# Substitutions in a minibinder against a FlgD Ig-like domain

The binder covers a surface of β-strands and neighbouring loops on a FlgD Ig-like domain-containing protein from unclassified Elusimicrobiota. The target sequence shown may be just one domain of that protein.

Target: MNYIASTLALSALLAAPASAAFKLTEVSPRVFSPREGNTAISRAWFRFSNPEGAEVTIRIFDINGRLVRRNLEYSGADMFWNGRDQGGALVKGGVYIYQIESGDKVLTGTVVVAI

Starting binder (64 residues, three helices): EELEFEFEDDFLDTDVELLNKLSLEELEDILDQEEKFHKRFDLKESKNMIKFLKKYIKRKKEEQ

This is the structural model for those sequences.
């Protein structure tokens, strides 16, 4: 499912090495509370290295795999999820699955919404 | 193997503060959900979250 570094190193023979490719560097906080006023804890932040500016799409699913949010928004160079579904409603507290796509790379993991 | 403690560093004091607001029932439900995800995807990140949650829940029960 997620795979990054080894494939990129193989590609480096003809192009810039791993620095030319998307790499997820941090997802924090792992537990966030959407009702807090401080966006550092009211959002899940996705930080990545993206020197070539490749398109990045992050989707959110509930634990059963149902789509909750189709596209996360940028804030500067980072992306975030504020705990709201596609219609803007706060989700239930619990575990949510993120899926990050960029080129042929797909990364997945979890974040926890604390209501 | 050496990357394991990087994942433990992903759990900040703010993560703990927010977890403190949750009941044991909510925490155990979250743990169950993480274990469900882990069975399907077997990712290092979900394993570290499960490990952290188990330790946290154990400590909270001992405080009762």

Binder helix 1 lies along the target loop from Arg30 to Ser33, while helix 2 crosses target strand residues Val95, Ile97, Thr108 to Thr110 and Val112. All structures and changes in binding described here are computed predictions, not measurements. Each variant is built on and compared with the reference, the best design so far. Substitutions always refer to the binder.

## L22A, E34I and L43Y

With L22A, E34I and L43Y, the modelled interface deteriorates. In the reference, binder loop residues Leu22 and Leu43 touch target Ala114 and Thr108, and Glu34 in helix 2 hydrogen-bonds to target Thr110. An isoleucine side chain cannot make that bond, but the variant has no reliable placement and the cause is unresolved.

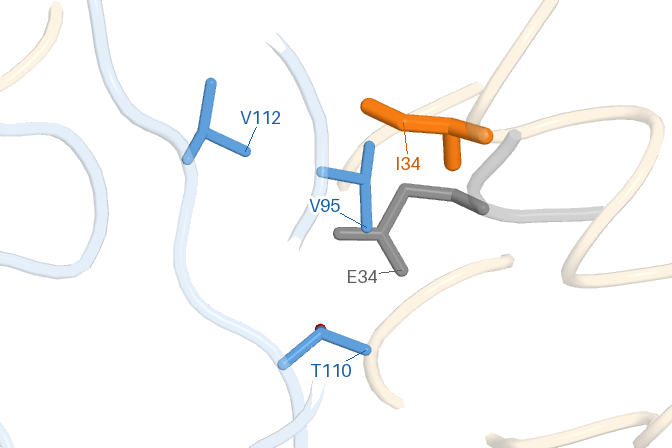
E34I near target Val95, Thr110 and Val112, with the old side chain gray, the new one orange and target residues blue. Only one of the repeated predictions is pictured each time, with dashes for its possible hydrogen bonds; the text goes by what most predictions agree on, which may be fewer bonds.

## L18E, L22K and R40Y

Combining L18E, L22K and R40Y makes the modelled interface deteriorate, leaving the binder's position uncertain. Binder Leu18 normally rests against target Val31, Phe32 and Ser33, whereas Arg40 only grazes target Ile63 and Asn64. Putting charges on the nonpolar contacts of both leucines is a plausible cause.

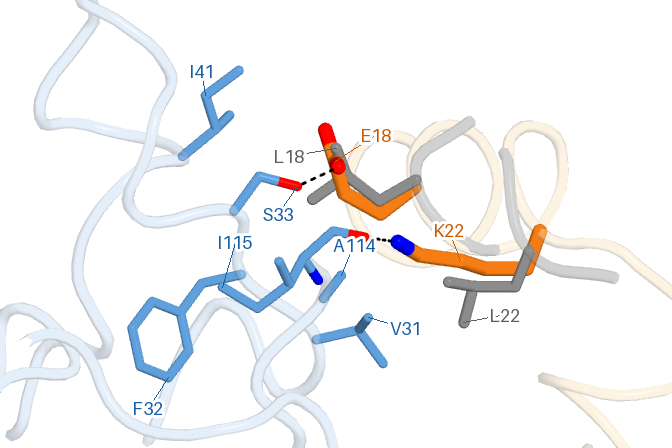
L18E and L22K near target Val31, Phe32, Ser33 and Ala114.

## I30T

The modelled interface deteriorates with I30T alone. Ile30, in binder helix 2, lies against target Val95 and Val112. Threonine keeps the branched shape but is smaller and polar, and the variant cannot be placed reliably, suggesting that these valines need a substantial hydrophobic partner.

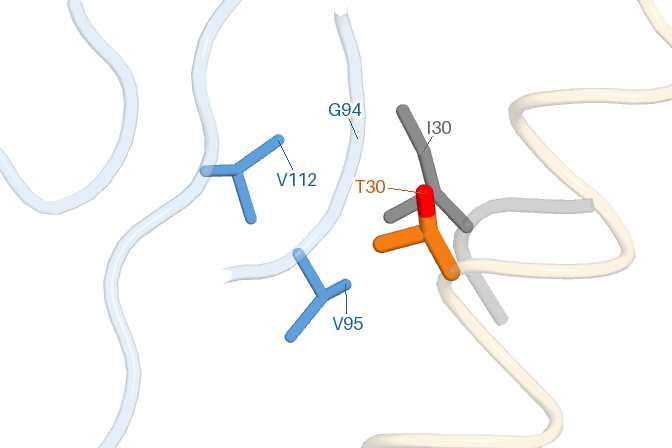
I30T beside target Gly94, Val95 and Val112.

## L18F, L43I and M49Q

Under L18F, L43I and M49Q, the modelled interface deteriorates and no dependable complex emerges. Binder Leu18 and Leu43 stay hydrophobic but change shape, while Met49, which meets target Arg30 from helix 3, becomes polar. Fit may matter as well as hydrophobicity, although the effects cannot be separated.

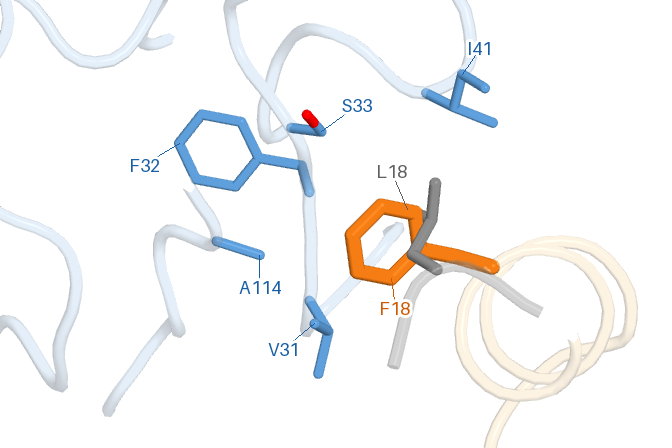
L18F beside target Val31, Phe32 and Ser33.

## D15I, L18W and F37K

D15I, L18W and F37K together cause the modelled interface to deteriorate. Binder Asp15 hydrogen-bonds to the backbone of target Arg30 and Val31, and Phe37 covers target Ile97 and Thr108 to Thr110. The variant, whose position is unresolved, removes that carboxylate, enlarges Leu18 and trades the ring for a charge; any of these could be costly.

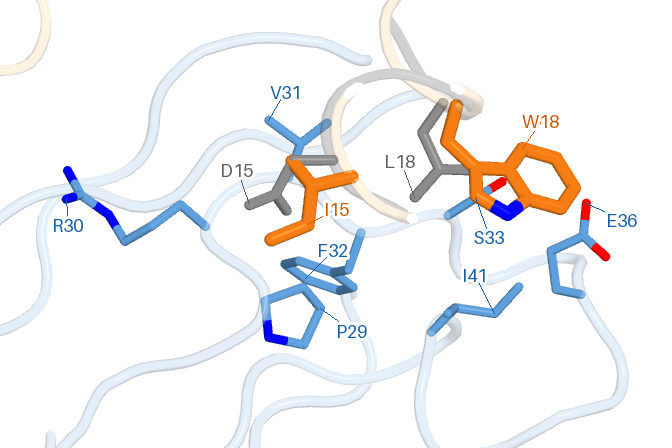
D15I and L18W near target Arg30, Val31 and Phe32, with the variant laid onto the earlier design's pose.

## Q33H

On its own, Q33H makes the modelled interface deteriorate. Gln33, in binder helix 2, touches target Ile63 and Val95 and hydrogen-bonds to the Val95 backbone. No trustworthy arrangement is found with histidine, whose rigid ring probably cannot reproduce the reach and bonding geometry of the amide.

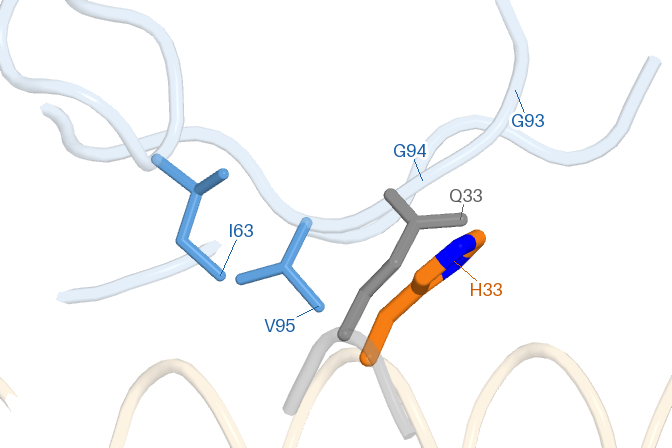
Q33H beside target Ile63, Gly94 and Val95.

## L18K, L19M and I30P

The modelled interface deteriorates when L18K, L19M and I30P are combined, and the binding mode is uncertain. Both binder leucines contact target Val31 in the reference. Lysine brings charge to that patch, and proline may distort helix 2 where it meets target Val95 and Val112.

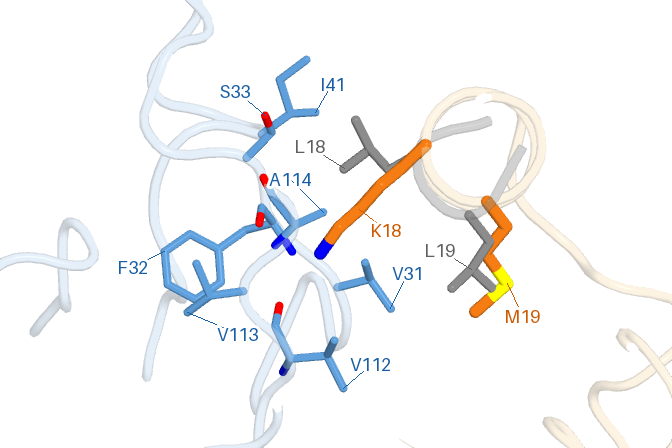
L18K and L19M near target Val31, Phe32 and Val112, with the variant laid onto the earlier design's pose.

## I50V

With I50V, the modelled interface improves greatly, and this variant becomes the reference. Neither isoleucine nor valine at this position in binder helix 3 makes a lasting contact with the target, so the contacts do not explain the gain. Losing one methylene group might alter how the binder's helices settle together.

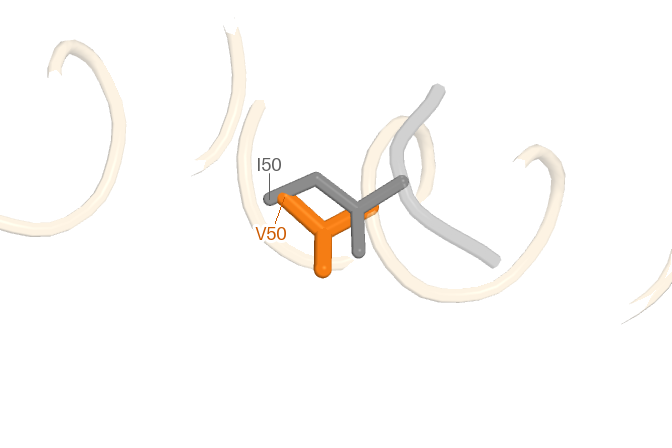
I50V, with no target residue close enough to be drawn.

## D9N, L18I and I30N

For D9N, L18I and I30N, the modelled interface deteriorates sharply, with no credible placement. Binder loop residue Asp9 has no persistent target contact, making the other two substitutions likelier causes. Isoleucine moves the branch point of the side chain facing target Val31, and asparagine, like threonine earlier, offers target Val95 and Val112 a polar group.

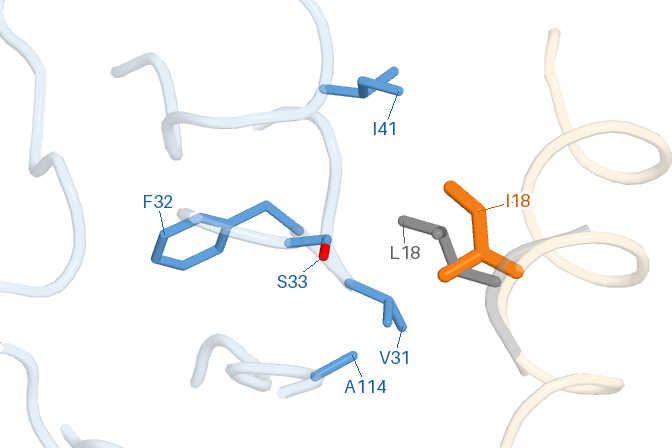
L18I near target Val31, Phe32 and Ser33, with the variant laid onto the earlier design's pose.

## F5E, D15E and Q33H

F5E, D15E and Q33H make the modelled interface deteriorate. The binder shifts, and its position 5 remains without steady target contact. Glu15 preserves the hydrogen bonds to the backbone of target Arg30 and Val31. His33 still touches target Ile63 and Val95 but lacks the backbone hydrogen bond, supporting the earlier reading of Q33H.

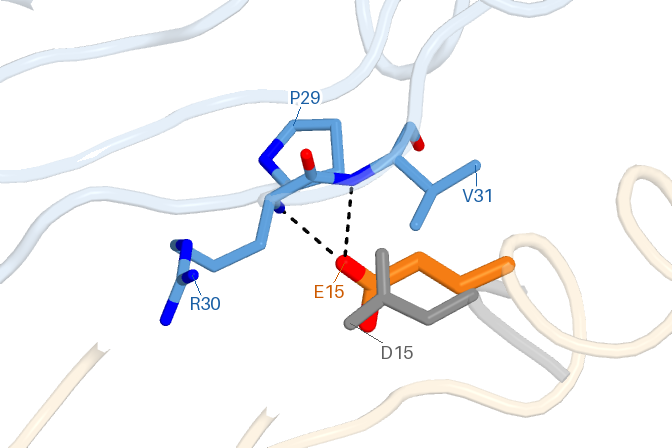
D15E beside target Pro29, Arg30 and Val31.

## D9G, K21F and F37V

The modelled interface deteriorates with D9G, K21F and F37V. Binder Gly9 makes no regular contact, and Phe21 gives up the lysine's marginal contact with target Glu36. Val37 reaches target Ile63 and Ile97 but not Thr108 to Thr110, probably because it is too small. As the binder moves, its Ile30 also loses target Val95.

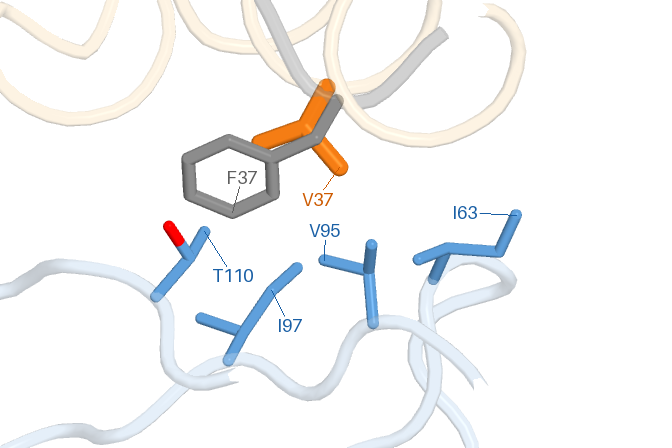
F37V near target Ile63, Ile97 and Thr110, with the old binder laid onto the new pose.

## T14I, E34S and F37T

With T14I, E34S and F37T, the modelled interface deteriorates severely. Binder Ile14 loses the threonine's contact with target Ile41, Ser34 lacks the hydrogen bond to target Thr110, and Thr37 retains only target Ile97. The binder shifts and makes some new contacts, but its Asp15 loses its backbone hydrogen bonds. Shorter side chains on helix 2 may thus unsettle helix 1.

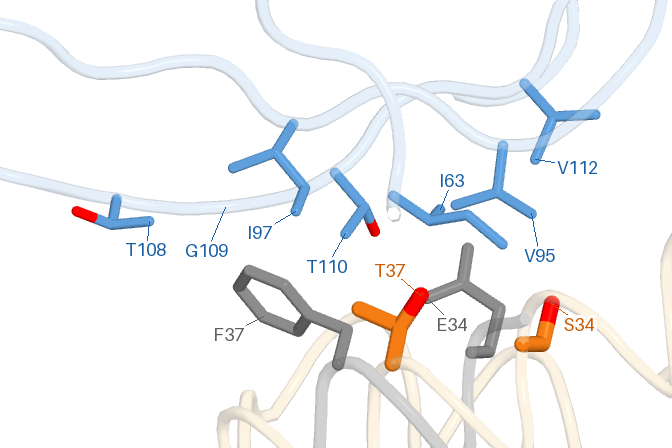
E34S and F37T near target Val95, Ile97 and Thr110.

## D9Q, F37Q and M49Q

A large deterioration of the modelled interface follows D9Q, F37Q and M49Q. Binder Gln37 touches target Ile63, Ile97 and Thr110 but leaves Thr108 and Gly109, and Gln49 only brushes target Arg30. In the shifted complex, binder Gln9 and Phe7 engage target Leu24 to Val27, while binder Phe41 loses target Thr108. The added contacts apparently do not compensate for the losses.

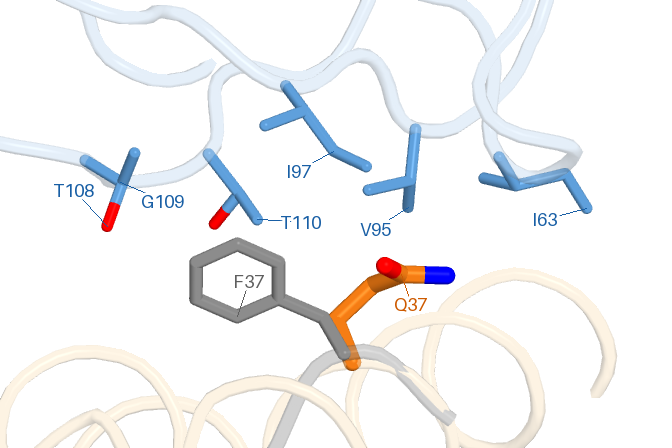
F37Q near target Ile63, Ile97 and Thr108 to Thr110.

## D15S, F37Q and F41L

The modelled interface deteriorates markedly under D15S, F37Q and F41L, and the binder cannot be positioned with confidence. Serine probably falls short of the target backbone that binder Asp15 reaches. Helix 2 simultaneously loses both rings that cover target Thr108, so either helix could be responsible.

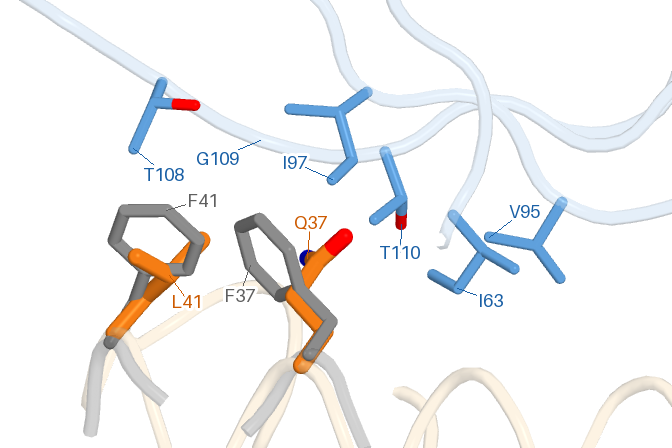
F37Q and F41L near target Ile97 and Thr108 to Thr110, with the variant laid onto the earlier design's pose.

## T14S, K36R and E45D

With T14S, K36R and E45D, the modelled interface improves, and all three are carried forward. Binder Arg36 lies against target Ile63, which the lysine of the reference only skims. Ser14 keeps faint contact with target Ile41, and Asp45 in helix 3 has no consistent partner. Arginine's longer reach may help, but no variant isolates it.

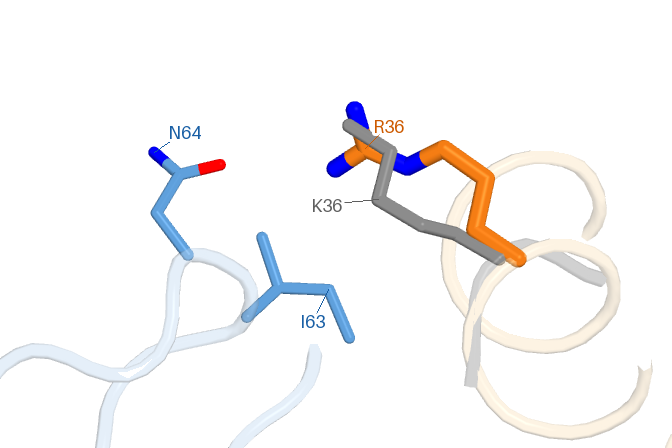
K36R beside target Ile63 and Asn64.

## E2L, V16I and L22M

E2L, V16I and L22M improve the modelled interface and give a new reference. Binder positions 2 and 16 make no stable target contact before or after. Met22 settles against target Ala114, which the leucine of the reference hardly reaches. The binder shifts, adding contacts from its Leu18 to target Ala114 and its Ile30 to target Gly94. Methionine's flexible, nonpolar chain may contribute, though the gain belongs to the combination.

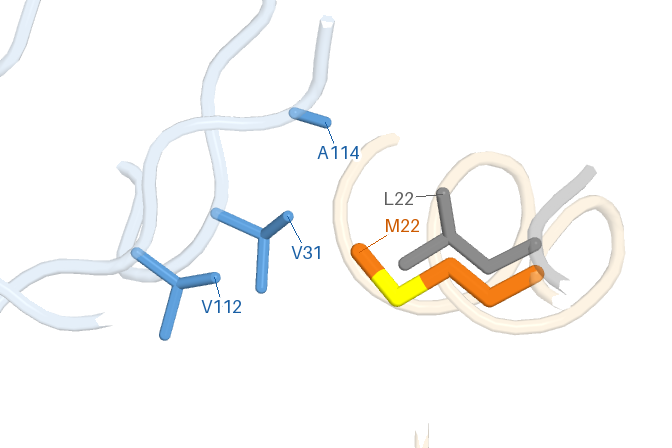
L22M near target Val31, Val112 and Ala114.

## The resulting design

The best design carries E2L, T14S, V16I, L22M, K36R, E45D and I50V. Its modelled interface is greatly improved over the start and is predicted with confidence. In this complex, binder Arg36 also hydrogen-bonds to target Asn64, and binder Asp45 forms a salt bridge with target Arg30.

Final binder: ELLEFEFEDDFLDSDIELLNKMSLEELEDILDQEERFHKRFDLKDSKNMVKFLKKYIKRKKEEQ

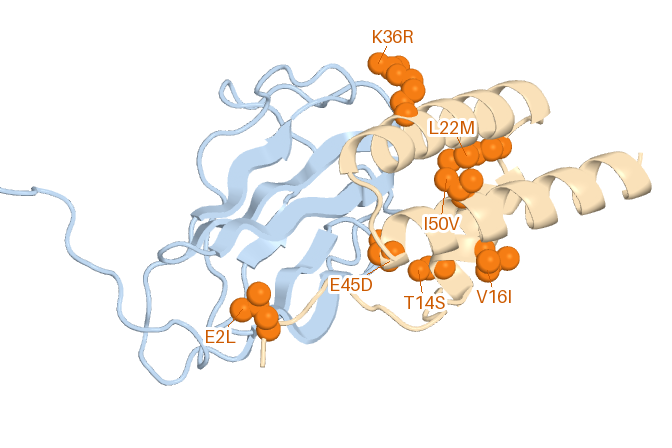
The whole final complex, with the target pale blue, the binder pale orange and side chains that differ from the start as orange spheres.

## What this target wants from a binder

On helix 2, the predictions favor hydrophobic Ile30 against target Val95 and Val112, and the Gln33 amide bonded to the target Val95 backbone. Single substitutions support both. Combined variants also point to a broad aromatic side chain, Phe37, over target Ile97 and Thr108 to Thr110, and to Glu34 bonded to target Thr110.

On helix 1, the predictions favor a carboxylate at position 15 facing the backbone of target Arg30 and Val31, and leucine at 18 against target Val31 to Ser33. At the edges, methionine at 22 by target Ala114 and arginine at 36 by target Ile63 accompany gains, as does valine at 50, away from the target.

The predictions argue against polar residues at 30, histidine at 33, small or polar replacements at 37, and charge or altered shape at 18, although positions 18 and 37 are never changed alone.